The starting design was a 90-residue minibinder modelled against a WYL domain-containing protein from Ohtaekwangia. It sat with one strand paired alongside a strand of the target and with its third and fourth helices resting on the neighboring sheet. Nothing here was measured: the structures and the effects on binding are all computational predictions.

Target sequence: MMTFHEKLSILNIMKEARQSIELTYNKRQVVQKCQIVQVINNEYIIIRQRKSFFSNVRAFLSIDAVDDIKID

Starting design: SEEEIVKELIEAIENGDYPKVIELITEYAKSGEISKEVAQDLLIKLLERAAKKGYSVKALAKEIAEAFKDLDDDVHFQVQFPPSEEEEEQ

The predicted pose of the binder on its target:
Amino acid sequence: MMTFHEKLSILNIMKEARQSIELTYNKRQVVQKCQIVQVINNEYIIIRQRKSFFSNVRAFLSIDAVDDIKID
Amino acid sequence: SEEEIVKELIEAIENGDYPKVIELITEYAKSGEISKEVAQDLLIKLLERAAKKGYSVKALAKEIAEAFKDLDDDVHFQVQFPPSEEEEEQ
Repeated sequence: MMTFHEKLSILNIMKEARQSIELTYNKRQVVQKCQIVQVINNEYIIIRQRKSFFSNVRAFLSIDAVDDIKID
Repeated sequence: SEEEIVKELIEAIENGDYPKVIELITEYAKSGEISKEVAQDLLIKLLERAAKKGYSVKALAKEIAEAFKDLDDDVHFQVQFPPSEEEEEQ
């Protein structure tokens, strides 16, 4: 089980590395192949996720609701 | 030029009238004077700065998501907060 500080540190490292990751969000949602674009106020992240070859989605997520982080 | 417009918008973000700056960024993106990717990057910077000044990041993020829905289906900015027993926040 990750503490909030461990989670925050990992997310910042993944952002700086521009690493493709997989998040488990809000217990049930798996967010595949996303990249952390920014960490805001140590409370939120903005991620980028390619929906198709021509389409990208940015999402604003609460760090508190991130349950697991895996490197792809 | 896009570079000069971006410089002016960054200065506007520092000056703190965030609803107006969101409107300006969106209008420049709609006109094509800045790219939609650049507009998204500027709005991220705006949120970061507003958070440091104590503004409601949640409220501003929703305002940005509304502004972007009129631009293009291929460029989305989504806001996803954990549900609180299925109640909406006001």

The binder's H76, Q78 and Q80 made backbone hydrogen bonds to the target's R58 and F60. Binder residues L47, V57, A61, V79 and F81 gathered around the target's F60, while Q40 and D41 of the third helix met the target's R58. Each step altered the current lead, meaning the best design up to that point, and was judged against it.

The first step changed H to F at position 76, a strand residue whose backbone was hydrogen-bonded to the target's R58. The substitution was predicted to be harmless but brought no gain, and it was not kept. F76 only grazed R58, so the aromatic ring apparently found no useful surface to cover.

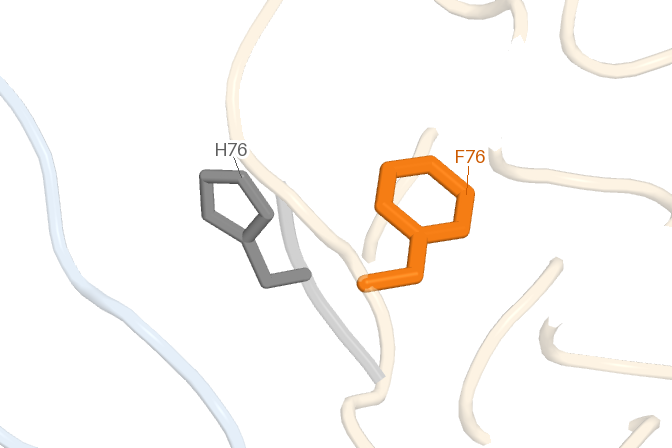
H to F at position 76, with no target residue near enough to be drawn; close-ups show the old side chain in gray, the new one in orange and target residues in blue. Each close-up shows one of several predicted models, with close polar atoms joined by dashes; the text follows the consensus of the predictions, so the two can differ.

The second step changed E to Q at position 37, in the third helix, where the glutamate lightly touched the target's R58. Predicted binding was about the same, and the lead stood. The variant could not be placed on the target with confidence, which left the effect of removing the charge uncertain.

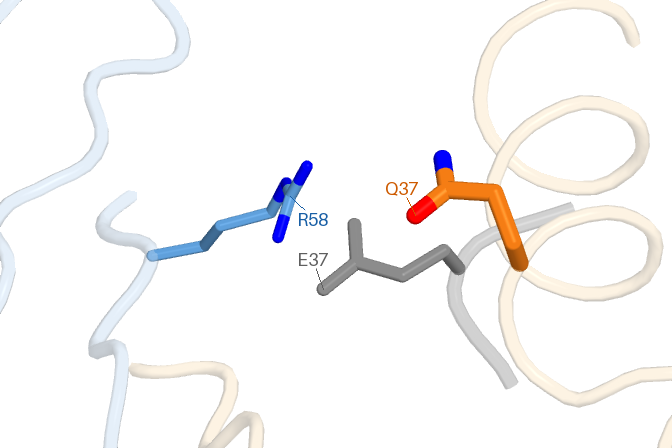
E to Q at position 37, beside the target's R58.

The third step reversed that marginal residue's charge, with E to R at position 37. This was predicted to be tolerated, and the starting design remained the lead. The binding pose was again uncertain, so no new contacts could be trusted.

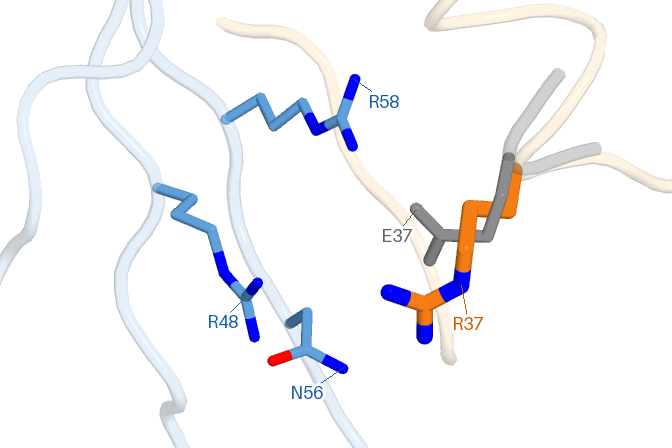
E to R at position 37, with the target's R48, N56 and R58.

The fourth step changed Q to A at position 40, where the third helix's glutamine both hydrogen-bonded to the target's R58 and lay against it. The substitution was predicted to boost binding greatly, and the variant became the current lead. A40 still packed against R58, without the hydrogen bond. The binder's E37 gained a hydrogen bond to the target's N56, its E48 reached the target's Q38, and its I44 shifted from Q38 to the target's V37, while its A51 drew back from the target's N41. A small, helix-favoring side chain probably let the helix settle into a better position over the arginine.

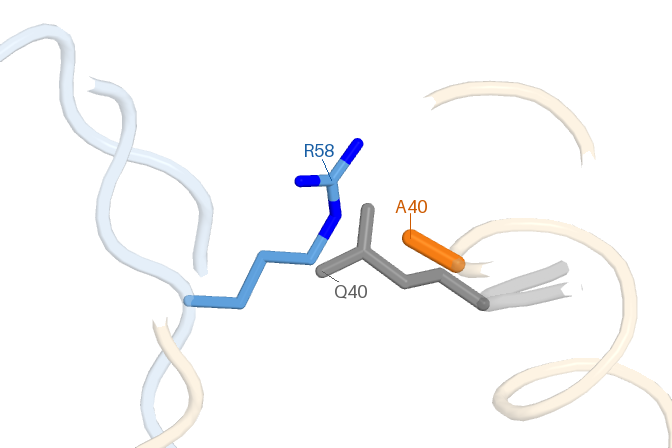
Q to A at position 40, beside the target's R58.

The fifth step changed D to M at position 74, a loop residue with a backbone hydrogen bond to the target's N56. It was computed to be unfavorable and was dropped. M74 kept that bond and added packing against the target's F54, but the binder's I44 and A51 slipped back toward their starting contacts. The new hydrophobic contact may not have repaid that shift.

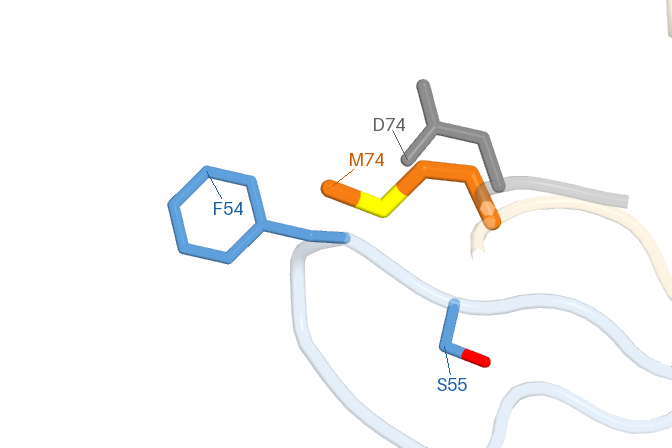
D to M at position 74, near the target's F54 and S55.

The sixth step changed F to E at position 81, just beyond the strand, where the ring lay against the target's Y44 and F60. The predicted effect was neutral, and the lead was unchanged. E81 merely brushed the target's Y25 and N26. The binder's F77 gained contact with the target's I46, and its E85 lost a hydrogen bond to the target's S62. The ring's packing appeared to be dispensable.

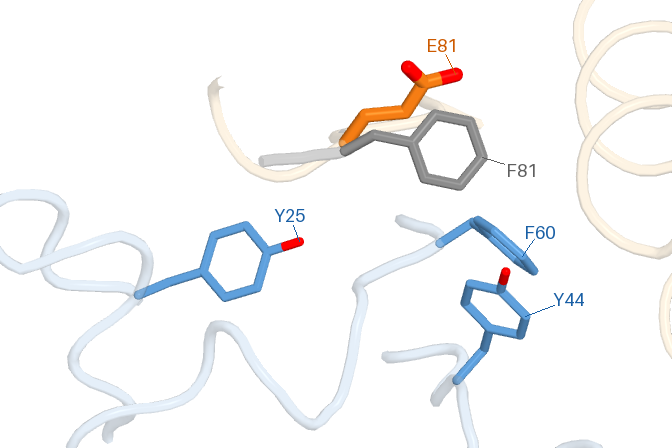
F to E at position 81, with the target's Y25, Y44 and F60.

The seventh step changed A to S at position 40, where the methyl group rested on the target's R58. This was predicted to diminish binding sharply, and the alanine stayed. No reliable pose emerged. Serine is nearly as small as alanine, so size alone did not seem to be enough. Its hydroxyl may have been costly to bury, and it also supports a helix less well.

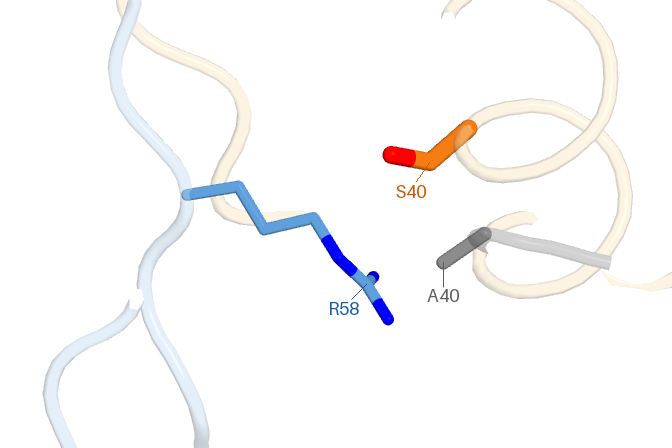
A to S at position 40, beside the target's R58.

The eighth step repeated E to R at position 37, now in the lead carrying A40. Here the glutamate formed a hydrogen bond with the target's N56 and a salt bridge with its R58. The substitution was predicted to be severely damaging and was rejected. R37 hardly touched R58, and the helix reverted toward its starting contacts. The contrast with the third step suggested that the charge mattered once the glutamate was positioned to use it.

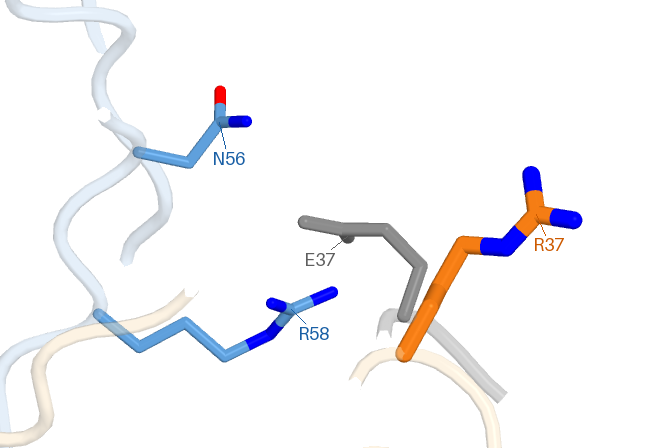
E to R at position 37, with the target's N56 and R58.

The ninth step combined F to N at position 68, D to G at position 73 and P to M at position 83. The binder's F68, in the fourth helix, had no persistent target contact, and its loop residues D73 and P83 skimmed the target's S55 and N26, respectively. The set was predicted to be harmful and was discarded. G73 just reached the target's N56, while N68 and M83 made no lasting contact. The binder's E48 gained a hydrogen bond to the target's Q38, but its E37 lost the bonds to N56 and R58. The effect was probably indirect and could not be assigned to one substitution.

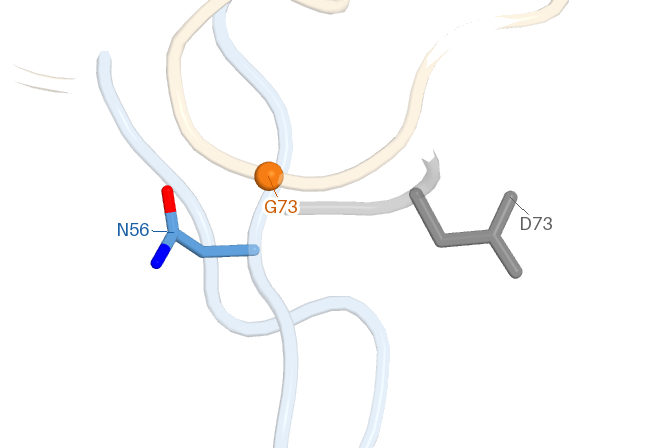
D to G at position 73, near the target's N56.

The tenth step brought A to G at position 51, F to I at position 68 and V to E at position 79. The binder's A51 grazed the target's I40 and N41, its F68 had no stable target contact, and its V79 packed against the target's F60. Together they were computed to be highly unfavorable, and the lead held. The model gave no dependable pose. A charge in the hydrophobic cluster, a flexible glycine in a helix or altered packing at position 68 could each have contributed.

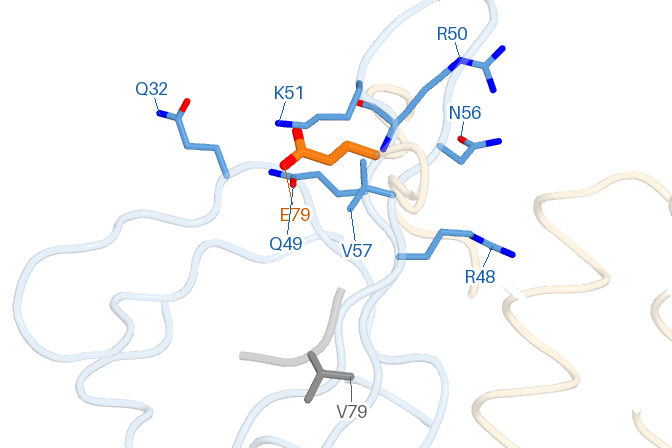
V to E at position 79, overlaid on the lead's pose, with target residues including R48, K51, N56 and V57.

The eleventh step joined E to M at position 48, H to N at position 76 and E to N at position 85. The binder's E48 lay against the target's Q38, and its E85 hydrogen-bonded to the target's S62. Its H76 touched the target's V57 and made backbone bonds to N56 and R58. The combination was predicted to diminish binding and was not carried forward. M48 extended its packing to the target's I40, but N76 retained only the bond to R58, N85 lost its contact, and the binder's I44 left the target's V37. These losses may have outweighed the added packing, though no substitution was isolated.

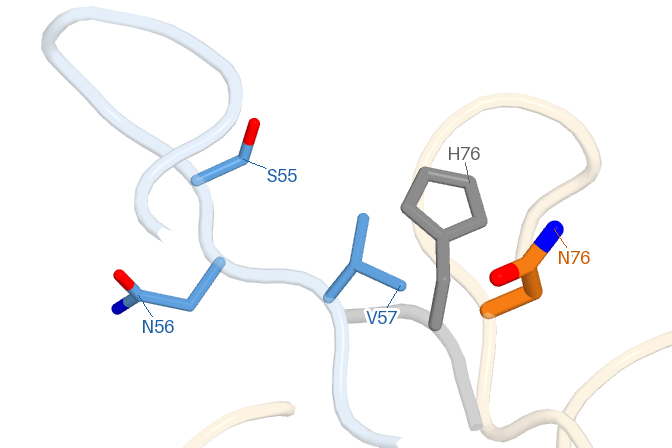
H to N at position 76, with the target's S55, N56 and V57.

The twelfth step changed F to L at position 81, replacing the ring that lay on the target's Y44 and F60. This was predicted to be helpful, and the variant became the current lead. L81 kept those contacts. The binder's F77 moved from the target's R58 to its I46, and the binder's E85 gained a hydrogen bond to Y44. Since glutamate had been tolerated here, hydrophobicity alone was an unlikely explanation. Leucine may have preserved the packing while leaving its neighbors more room than the ring did.

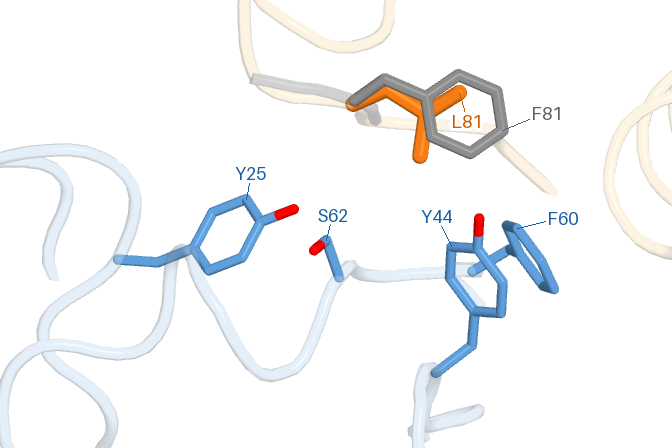
F to L at position 81, with the target's Y25, Y44, F60 and S62.

The thirteenth step combined E to M at position 48, D to S at position 73 and D to P at position 74. The binder's E48 rested on the target's Q38, its D73 had no regular contact, and its D74 brushed the target's F54, S55 and N56. The set was predicted to be very harmful and was abandoned. Without a trustworthy pose the cause remained open, although proline could have distorted the loop leading into the strand.

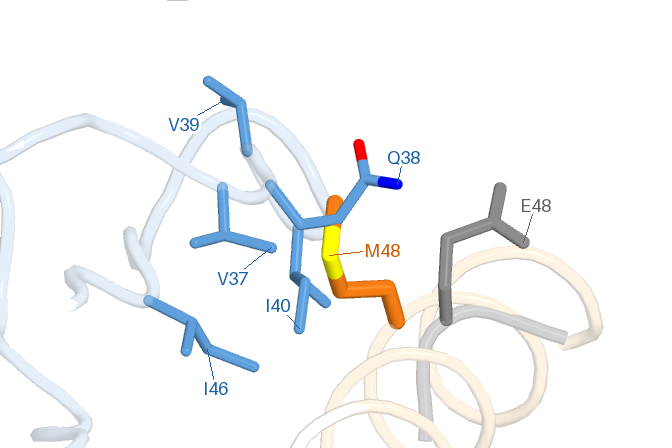
E to M at position 48, overlaid on the lead's pose, with the target's V37, Q38, I40 and I46.

The fourteenth step changed only D to N at position 74, the loop residue lightly touching the target's F54, S55 and N56. Predicted binding was essentially unchanged, and the aspartate was retained. N74 made a backbone hydrogen bond to N56. Taken with the methionine result, this suggested that a short polar side chain suited the loop, charged or not.

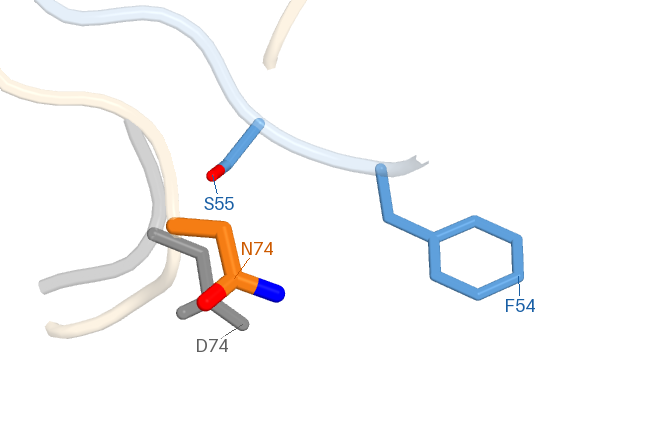
D to N at position 74, near the target's F54 and S55.

The fifteenth step brought L to I at position 71, H to E at position 76 and Q to K at position 78. The binder's L71, in the fourth helix, had no sustained target contact. Its H76 touched the target's V57 and made a backbone bond to R58, and its Q78 made backbone bonds to the target's R58 and F60. The combination was predicted to be advantageous, and all three substitutions entered the current lead. The strand pairing survived, E76 added a salt bridge to the target's K51, and K78 lay across the target's V57 and A59. I71 stayed clear of the interface. The charge pairing and lysine's long hydrocarbon stem were plausible contributors, but neither was tested alone.

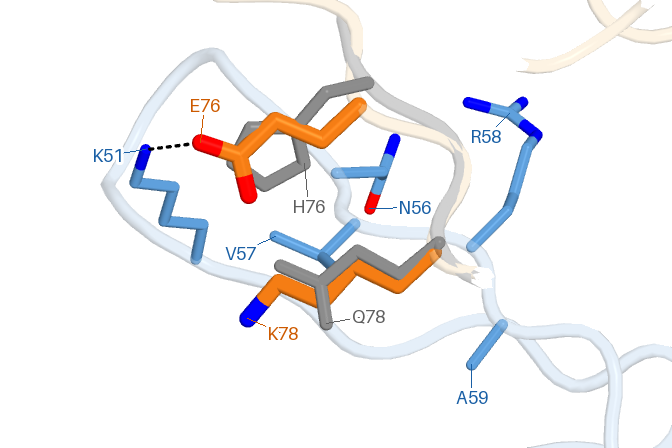
H to E at position 76 and Q to K at position 78, with the target's K51, V57, R58 and A59.

The sixteenth step joined E to Y at position 48, F to Y at position 77 and P to A at position 82. The binder's E48 contacted the target's Q38, its F77 the target's I46 and F60, and its P82 the target's S62 and A65. These substitutions were predicted to diminish binding drastically and were not kept. The variant had no well-defined pose. Burying a hydroxyl at position 77, losing proline's rigidity or adding bulk at position 48 were all possible causes.

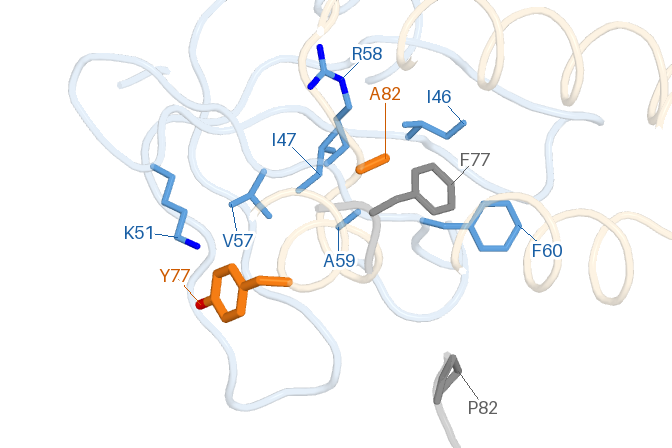
P to A at position 82 and F to Y at position 77, overlaid on the lead's pose, with target residues including I46, R58 and F60.

The seventeenth step changed K to R at position 58, where the fourth helix's lysine leaned on the target's Y44. The exchange was predicted to be harmless, with no advantage, so the lysine remained. The arginine leaned on Y44 too, suggesting that either long, basic side chain could serve.

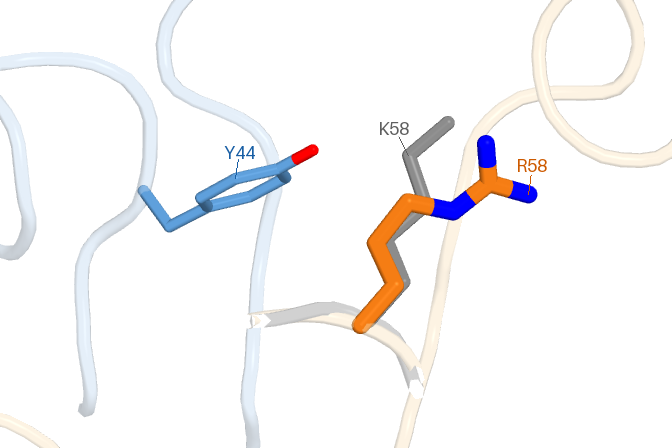
K to R at binder position 58, beside the target's Y44.

The eighteenth step changed Q to I at position 80, at the end of the strand. The glutamine hydrogen-bonded to the target's Q29, touched its L61, and made backbone-mediated bonds to its Y25 and F60. The substitution was computed to be unfavorable, and the lead stayed in place. I80 packed against Y25 and L61 and made backbone bonds to F60 and the target's S62, and the binder's L81 gained one to the target's N26. However, the bonds to Q29 and Y25 vanished, and the binder's I44, F77 and L81 lost packing on the target's V37, I46 and Y44, respectively. Glutamine's amide had probably helped hold the strand in a position that suited the wider interface.

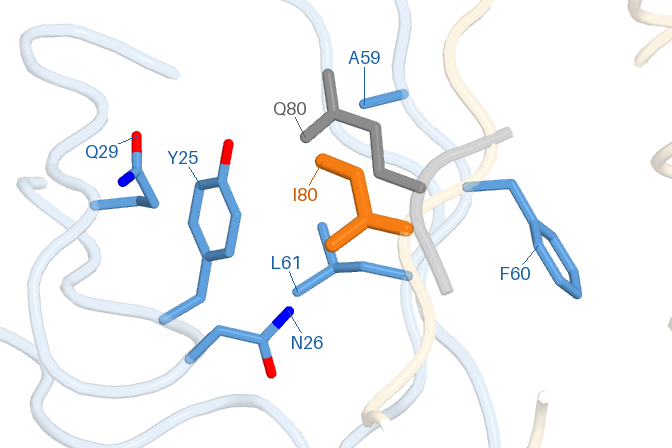
Q to I at position 80, with target residues including Y25, Q29, F60 and L61.

The best design overall came from the fifteenth step. It carried A40, I71, E76, K78 and L81, had a confidently modelled interface, and was predicted to bind far better than the starting design.

Final design: SEEEIVKELIEAIENGDYPKVIELITEYAKSGEISKEVAADLLIKLLERAAKKGYSVKALAKEIAEAFKDIDDDVEFKVQLPPSEEEEEQ

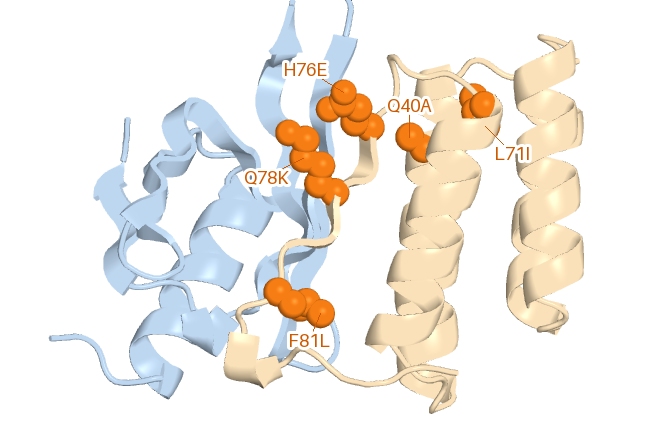
The whole final complex, with the target in pale blue, the binder in pale orange and the side chains that differ from the start as orange spheres.

For this target, the predictions favored a binder strand that paired with the backbone of the target's R58 and F60 through positions 76, 78 and 80. They favored glutamine at position 80 for the target's Q29 and, as part of a combined change, glutamate at 76 for the target's K51 and lysine at 78 over its V57 and A59. The hydrophobic patch of the target's I40, Y44, I46 and F60 was covered by the binder's I44, L47, V57, A61, F77 and V79, with leucine preferred at position 81. Around the target's R58, the favored arrangement was a small nonpolar alanine at binder position 40, flanked by the acidic E37 and D41.

The predictions argued against serine or glutamine at position 40, a positive charge at 37 once the glutamate was engaged, and trading the polar residues at 74 or 80 for hydrophobic ones. Less certainly, because the evidence came from combined substitutions, they also discouraged polar groups at positions 77 and 79, where the binder met the target's F60.